Researcher: The target is a bacterial fasciclin domain-containing protein: MIKSALFALVVGLALAPAQAHAQPKTDIVDTAVAAGKFNTLAKALTEAGLVETLKGKGPFTVFAPTDEAFAKLPKGALEALIKDKKQLTAVLTYHVVAGKVLAADAAKLTSAKTVNGKSLTIKAKQGTVMIDGAKVTQADIEVTNGVIHVIDTVLLPK

The starting nanobody is: EVQLLESGGGEVQPGGSLRLSCAASGFTISDAIMSWYRQAPGKQREWVSVILTPGITVYAESVKGRFTISRDNAKNTLYLQMSSLRAEDTAVYYCAKFDRESSPAWEYWGQGTLVTVKP

A model of the two together, with the target as the first chain:
Amino acid sequence: MIKSALFALVVGLALAPAQAHAQPKTDIVDTAVAAGKFNTLAKALTEAGLVETLKGKGPFTVFAPTDEAFAKLPKGALEALIKDKKQLTAVLTYHVVAGKVLAADAAKLTSAKTVNGKSLTIKAKQGTVMIDGAKVTQADIEVTNGVIHVIDTVLLPK
Amino acid sequence: EVQLLESGGGEVQPGGSLRLSCAASGFTISDAIMSWYRQAPGKQREWVSVILTPGITVYAESVKGRFTISRDNAKNTLYLQMSSLRAEDTAVYYCAKFDRESSPAWEYWGQGTLVTVKP
């Protein structure tokens, strides 16, 4: 059962009042900031000038790397990437798919075209969704202008 | 076994150019995050450049516009083309493979090649 696999990984999510977010109150950016584990992503979005875009109408699907996911990049490379607006934009827009793609919808896909223009590879097995080899650790965080899926690794354009 | 062998270092005058090579074995270079680091005498090792998979390149500010990282997948070799060299570029240059699967993340790097920019 898909719930069983995600249930095992996100027991802490099951403790959150899932019903409390049935009516989303904040957009992608504000939701990511409030969660407290996407500080690097928030900084990167600001430096790339993408905050206004992702606060827009949408809908957007964002694969959001945690701060731990960003720590899996080489020392210095992350800091330098954040200062290189062209390359940073290419990486960040590779994490965004136009439209609302829930985990159940993603499980039926083998690829999805990103705002970057290049496509993600999607694999789904036993309730676990893999995006270009990154694991979705928390799925279907619905927000006012789309959905966030938490991932454990930064996606890098092909 | 991962092995990295740097070559191409030497002495050069300011404004000159060198191309460093890093022959890789034990893995496919096109599948890896590959970096160059350098260590000047008496200083800590500093990051210089990276090719992120699949081939996005990023540079330290001190070398941007002067250095170009690239790879030849057929030869399984990483390169650093250095131009407009300055005295402060004098260092031992190291090639590195980044292992994102380790916890904490770990790097494999070679023995280095010396670049000396004469005043």
């Amino acid at each position: 059962m898909i719930k069983s696999a995600l249930f095992a990984l996100v027991v802490g999510l099951a403790l959150a009042p899932a019903q409390a977010h049935a009516q989303p109150k904040t957009d992608i950016v504000d939701t990511a900031v409030a969660a407290g584990k996407f500080n690097t992503l928030a900084k990167a979005l600001t430096e790339a000038g993408l905050v206004e875009t992702l606060k827009g109408k949408g809908p957007f699907t964002v694969f959001a790397p945690t701060d731990e996911a960003f720590a899996k990049l080489p020392k210095g490379a992350l800091e330098a990437l954040i200062k290189d607006k062209k390359q940073l934009t290419a990486v960040l827009t590779y994490h965004v798919v136009a439209g609302k793609v829930l985990a159940a919808d993603a499980a039926k896909l083998t690829s999805a075209k990103t705002v970057n223009g290049k496509s993600l590879t999607i694999k789904a097995k036993q309730g676990t969704v893999m995006i270009d080899g990154a694991k979705v650790t928390q799925a279907d965080i619905e927000v006012t202008n789309g959905v966030i899926h938490v991932i454990d690794t930064v996606l890098l354009p092909k | 076994e991962v092995q990295l062998l740097e070559s191409g270092g030497g002495e050069v005058q300011p404004g000159g150019s060198l191309r460093l090579s890093c022959a890789a074995s034990g893995f496919t270079i096109s599948d890896a995050i590959m970096s160059w680091y350098r260590q000047a005498p008496g200083k800590q090792r500093e990051w210089v450049s990276v090719i992120l998979t699949p081939g996005i390149t990023v540079y330290a500010e001190s070398v941007k516009g002067r250095f170009t990282i690239s790879r030849d997948n057929a030869k399984n070799t990483l390169y650093l083309q250095m131009s407009s060299l300055r005295a402060e570029d004098t260092a031992v240059y190291y090639c590195a493979k980044f292992d994102r699967e380790s916890s904490p993340a770990w790097e494999y790097w070679g023995q280095g090649t010396l670049v000396t920019v004469k005043p």

How does it sit?

Modeller: Its CDR3 lies against target Lys72 to Pro74, while CDR2 reaches target Ala77, Ala80, Leu81, Gln87 and the tail, Leu156 to Lys158. Framework Trp47 covers target Gly76, Ala77 and Ala80. Every structure and outcome here comes from computed predictions, not measurements.

Researcher: In CDR3, Arg100 rests against target Lys72 and hydrogen-bonds to the Val154 backbone. What is your verdict on R100T?

Modeller: Unfavourable; predicted binding goes down. No reliable pose emerges, perhaps because threonine cannot reach as far as arginine.

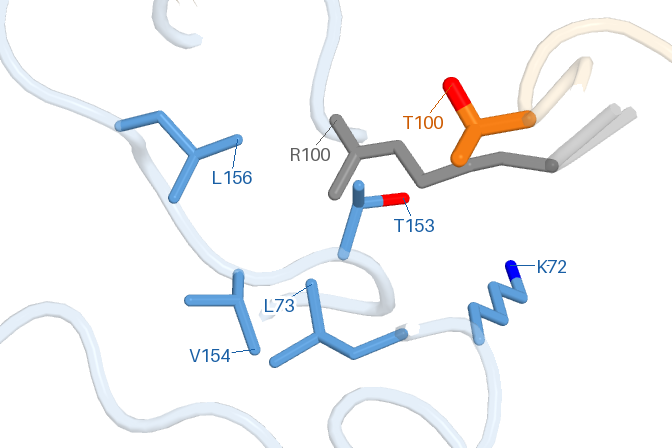
R100T overlaid on the earlier pose near target Lys72 and Val154, with the old side chain gray, the new orange and target residues blue. Throughout, dashed lines are the polar contacts of just the one model drawn; the text goes by what most predictions agree on, which may be fewer bonds.

Researcher: Ser35 in CDR1 only grazes target Pro74. Does S35F reduce affinity?

Modeller: Yes, predicted affinity seems to decrease. The binder's placement becomes uncertain, and there may be no room for a ring.

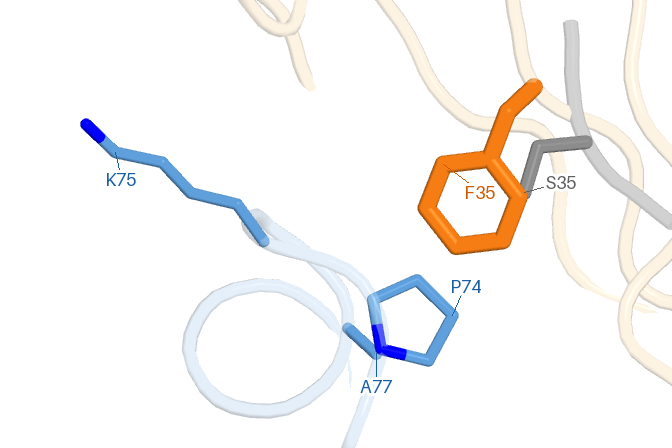
S35F beside target Pro74, Lys75 and Ala77.

Researcher: R100A removes the side chain reaching target Lys72 and Val154. With only that difference, would binding remain the same?

Modeller: No, it is predicted to decrease. The pose is again unresolved; a methyl group probably cannot replace arginine's contacts.

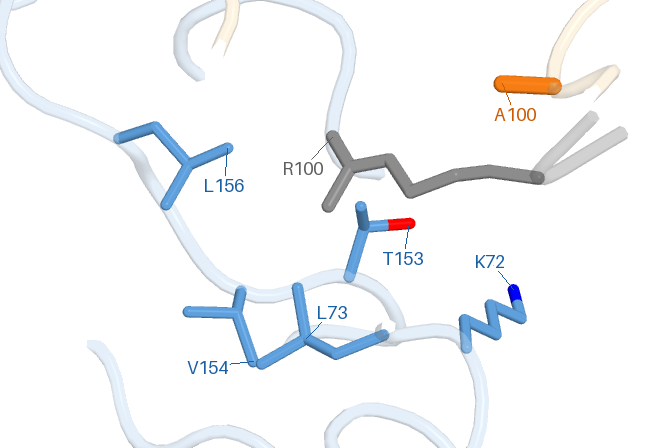
R100A overlaid on the earlier pose near target Lys72 and Val154.

Researcher: Phe98 in CDR3 lies against target Lys72, Leu73 and Pro74. Is F98H bad news for binding?

Modeller: No, it is predicted to be good news, and becomes the running best. Histidine keeps only the Pro74 contact, but binder Trp47 now meets target Lys75, and binder Ala105 meets target Lys72. A smaller, more polar ring may let the surrounding surfaces settle together.

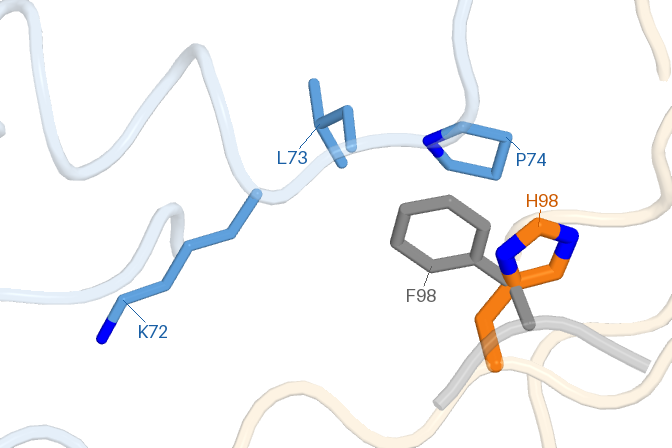
F98H beside target Lys72, Leu73 and Pro74.

Researcher: Does R100F, replacing the arginine at target Lys72 and Val154, make the binder stickier?

Modeller: No, less sticky in the prediction. Phenylalanine touches target Lys72, Leu73, Thr153 and Leu156, and its backbone bonds to Lys72. However, the Val154 bond goes and the pose shifts, taking binder Trp47 off target Ala77 and Ala80. Accommodating the ring may cost more than it earns.

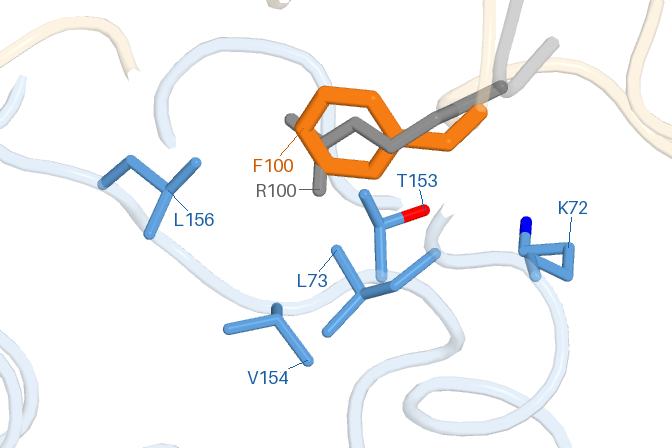
R100F among target Lys72, Leu73, Thr153 and Leu156.

Researcher: Binder His98 rests on target Pro74. Does H98W give better affinity than the running best?

Modeller: No, far poorer predicted affinity, with no dependable pose. The double ring is probably too large here.

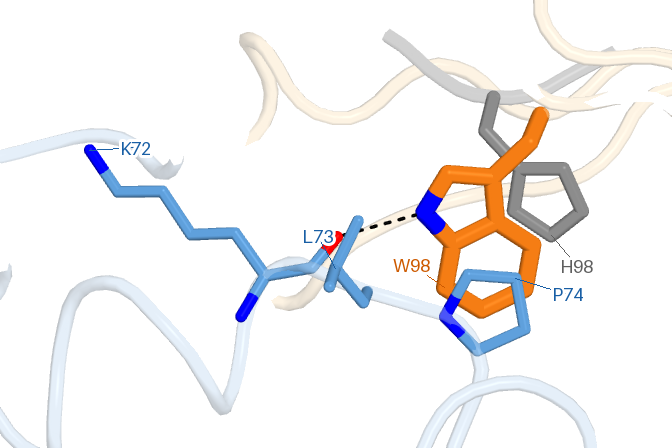
H98W beside target Lys72, Leu73 and Pro74.

Researcher: Binder Arg100 still holds target Lys72 and Val154, while its neighbour Glu101 has no consistent partner. What is your verdict on R100I/E101Y?

Modeller: Very favourable; predicted binding rises sharply, and both substitutions join the running best. Ile100 touches target Lys72, Leu73 and Thr153, and its backbone bonds to Lys72. Tyr101 lies on target Gly133 and Thr153. The pair plausibly buries more surface, though this round cannot divide the credit.

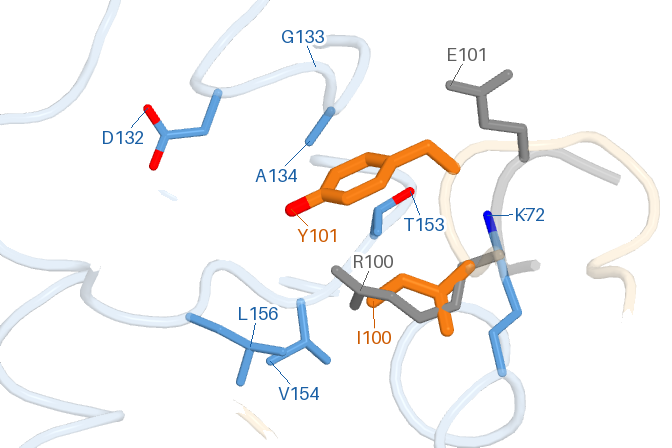
R100I/E101Y near target Lys72, Gly133 and Thr153.

Researcher: Binder Ile100 sits among target Lys72, Leu73 and Thr153, and binder Ser102 brushes that lysine. Does I100Y/S102W reduce affinity?

Modeller: Yes, modelled affinity seems to fall steeply. No trustworthy pose remains; either bulky ring could be crowding CDR3.

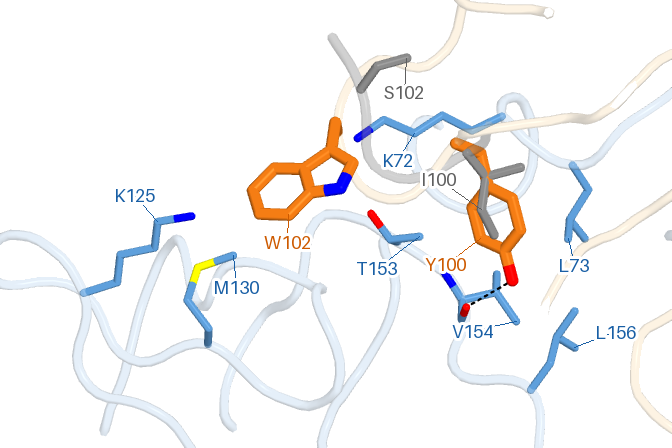
I100Y/S102W near target Lys72, Met130 and Thr153.

Researcher: If H98M, at the contact with target Pro74, were the only difference from the running best, would binding remain the same?

Modeller: No, it is expected to decrease greatly. Methionine still touches Pro74, so the contacts do not explain the loss. Histidine's compact, polar ring may fit better than a flexible chain.

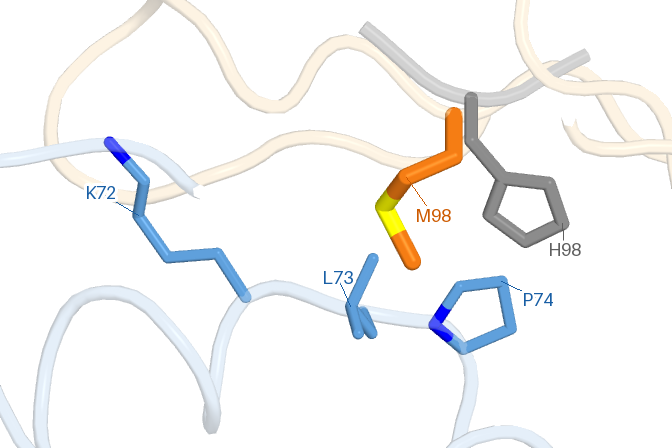
H98M beside target Lys72, Leu73 and Pro74.

Researcher: Thr53 in CDR2 touches target Leu156 and Pro157, hydrogen-bonding to the proline's backbone. Is T53I bad news?

Modeller: Yes, bad news for predicted binding. Isoleucine only skims the target's tail and lacks the hydroxyl that probably anchors threonine.

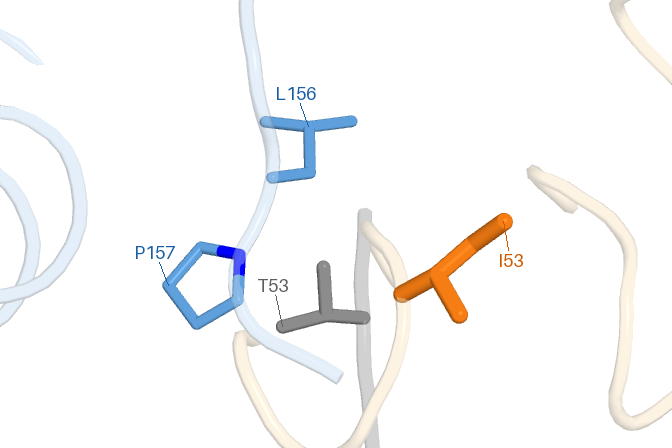
T53I beside target Leu156 and Pro157.

Researcher: Binder Ser102 has only a glancing contact with target Lys72. Does S102W alone make the binder stickier?

Modeller: No, far less sticky, as modelled. Its backbone bonds to Lys72, but binder Thr57 loses its backbone bond to target Gln87. The bulk may disturb the binder's seating without adding useful packing.

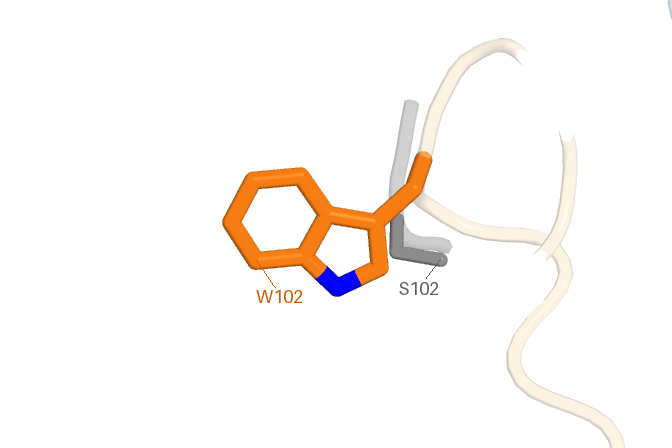
S102W, with no target residue close enough to be drawn.

Researcher: Ile56 in CDR2 meets target Gln87 and Pro157, and binder Tyr101 covers target Gly133 and Thr153. Does I56L/Y101T give better affinity?

Modeller: No, poorer computed affinity. Leucine keeps target Gln87 and trades Pro157 for Val91, while threonine scarcely reaches the tyrosine's partners. Losing the ring is a plausible cause, but neither substitution is isolated.

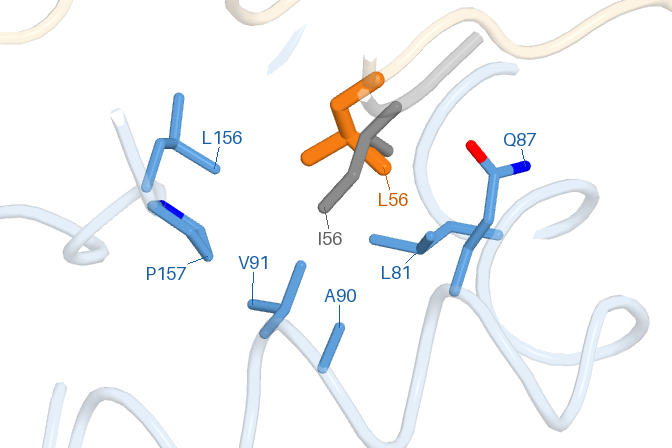
I56L near target Gln87, Val91 and Pro157.

Researcher: What is your verdict on T53F, replacing the threonine that holds target Leu156 and Pro157?

Modeller: Unfavourable; predicted binding goes down. Phenylalanine rests on target Lys158 instead. Like isoleucine, it loses the hydrogen bond, again suggesting that the hydroxyl matters.

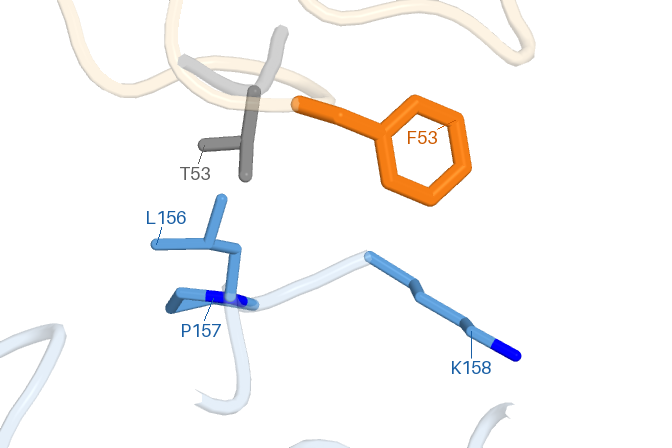
T53F beside target Leu156, Pro157 and Lys158.

Researcher: I56V shortens the side chain against target Gln87 and Pro157. Does it reduce affinity?

Modeller: No, predicted affinity seems steady, and Ile56 stays. Valine meets target Ala80 and Gln87 in a shifted pose. Binder Asp31 gains target Lys158 while binder Leu52 loses target Leu156, among exchanges that apparently cancel.

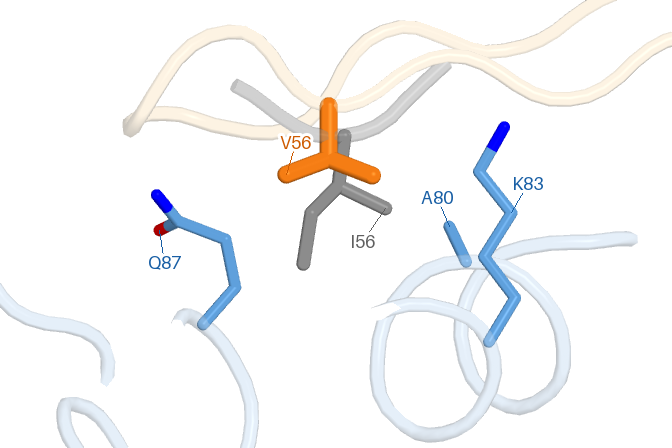
I56V near target Ala80, Lys83 and Gln87, with the old binder overlaid on the new pose.

Researcher: Pro54 in CDR2 lightly touches target Pro157 and Lys158. With P54S alone, would binding remain the same?

Modeller: No, it is predicted to drop sharply. Serine contacts both and bonds backbone to backbone with Pro157, but binder Thr53 and Ile56 lose their packing against the tail. Proline's rigidity probably holds those neighbours in place.

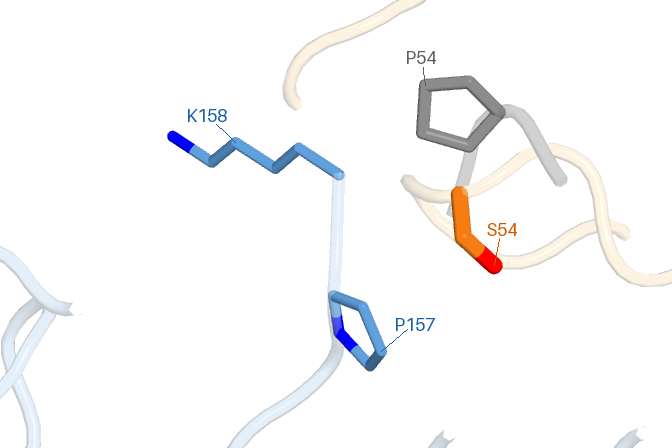
P54S beside target Pro157 and Lys158.

Researcher: Val58 in CDR2 sits against target Ala80 and Leu81. Is V58N bad news?

Modeller: No, good news for predicted binding, and it enters the running best. Asparagine keeps target Ala80 and hydrogen-bonds to Glu79 and the Gly76 backbone. Binder Trp47 leaves target Ala77 and Ala80 and bonds to the Lys75 backbone. The amide seems to suit the polar groups near the start of this target helix.

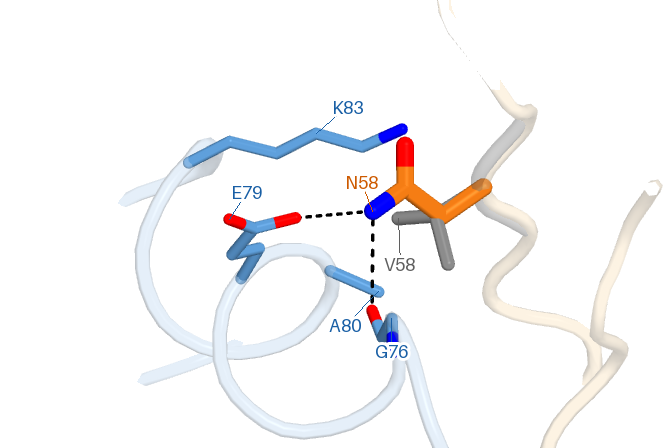
V58N near target Gly76, Glu79 and Ala80, with the old binder overlaid on the new pose.

Researcher: Binder Tyr101 lies on target Gly133 and Thr153, and Ala105 in CDR3 touches target Lys72. Does Y101K/A105P make the binder stickier?

Modeller: No, about equally sticky by prediction, so neither is kept. Lysine touches target Gly133 and bonds to the Asp132 backbone, while proline retains the Lys72 contact. The new bond may offset the lost ring.

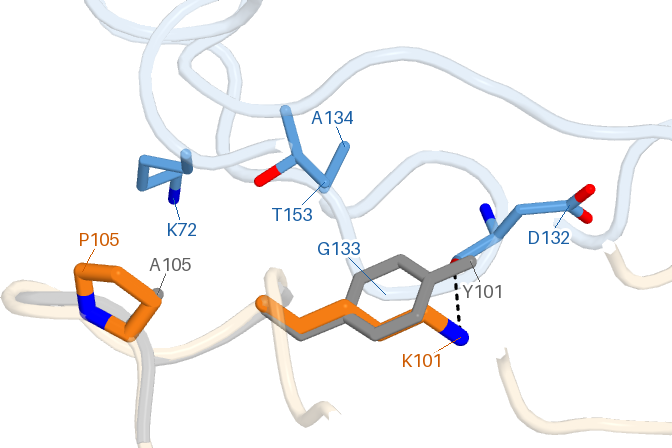
Y101K/A105P near target Lys72, Asp132 and Gly133.

Researcher: Binder Ile100 touches target Lys72, Leu73 and Thr153, its backbone now bonding to both Lys72 and Thr153. Does I100V give better affinity?

Modeller: No, about equal predicted affinity, so isoleucine stays. Valine packs only against Thr153 but keeps both backbone bonds, which may matter more than the extra carbon.

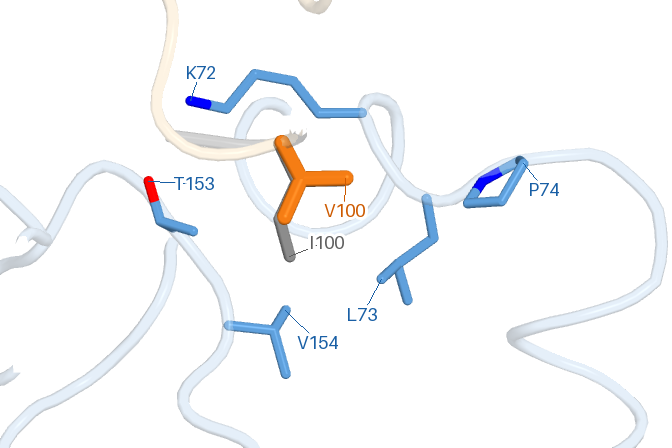
I100V beside target Lys72, Leu73 and Thr153.

Researcher: Which design is best overall?

Modeller: The one carrying V58N/F98H/R100I/E101Y, predicted to bind far better than the start: EVQLLESGGGEVQPGGSLRLSCAASGFTISDAIMSWYRQAPGKQREWVSVILTPGITNYAESVKGRFTISRDNAKNTLYLQMSSLRAEDTAVYYCAKHDIYSSPAWEYWGQGTLVTVKP

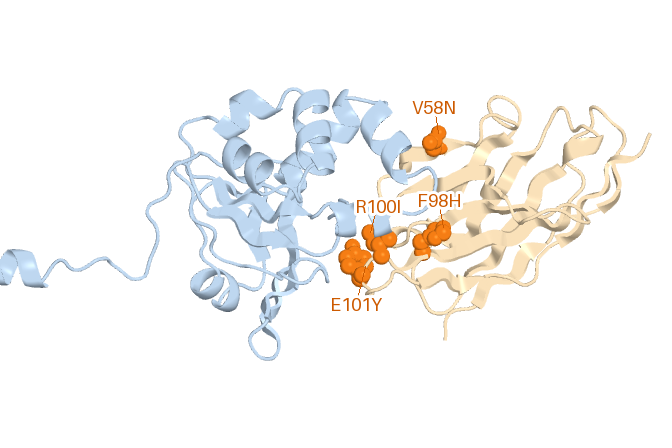
The whole final complex, target pale blue and binder pale orange, with side chains that differ from the start as orange spheres.

Researcher: What does this target want from a binder?

Modeller: In CDR3, the predictions favour histidine at 98 against target Pro74, and isoleucine or valine at 100, with backbone bonds to target Lys72 and Thr153. Position 101 seems to need reach toward target Gly133, from tyrosine or, alongside binder Pro105, lysine.

In CDR2, they favour threonine's hydroxyl at 53 and rigid proline at 54 beside the target's tail, isoleucine or valine at 56 against target Gln87, and asparagine at 58 for target Gly76 and Glu79. Binder Ile33 and Trp47 also carry the interface, though no round varies them.

They disfavour large aromatics at 35, 53, 98, 100 and 102, methionine at 98, and alanine or threonine in place of the starting Arg100. Here, well-placed hydrogen bonds and preserved loop shape appear more useful than added bulk.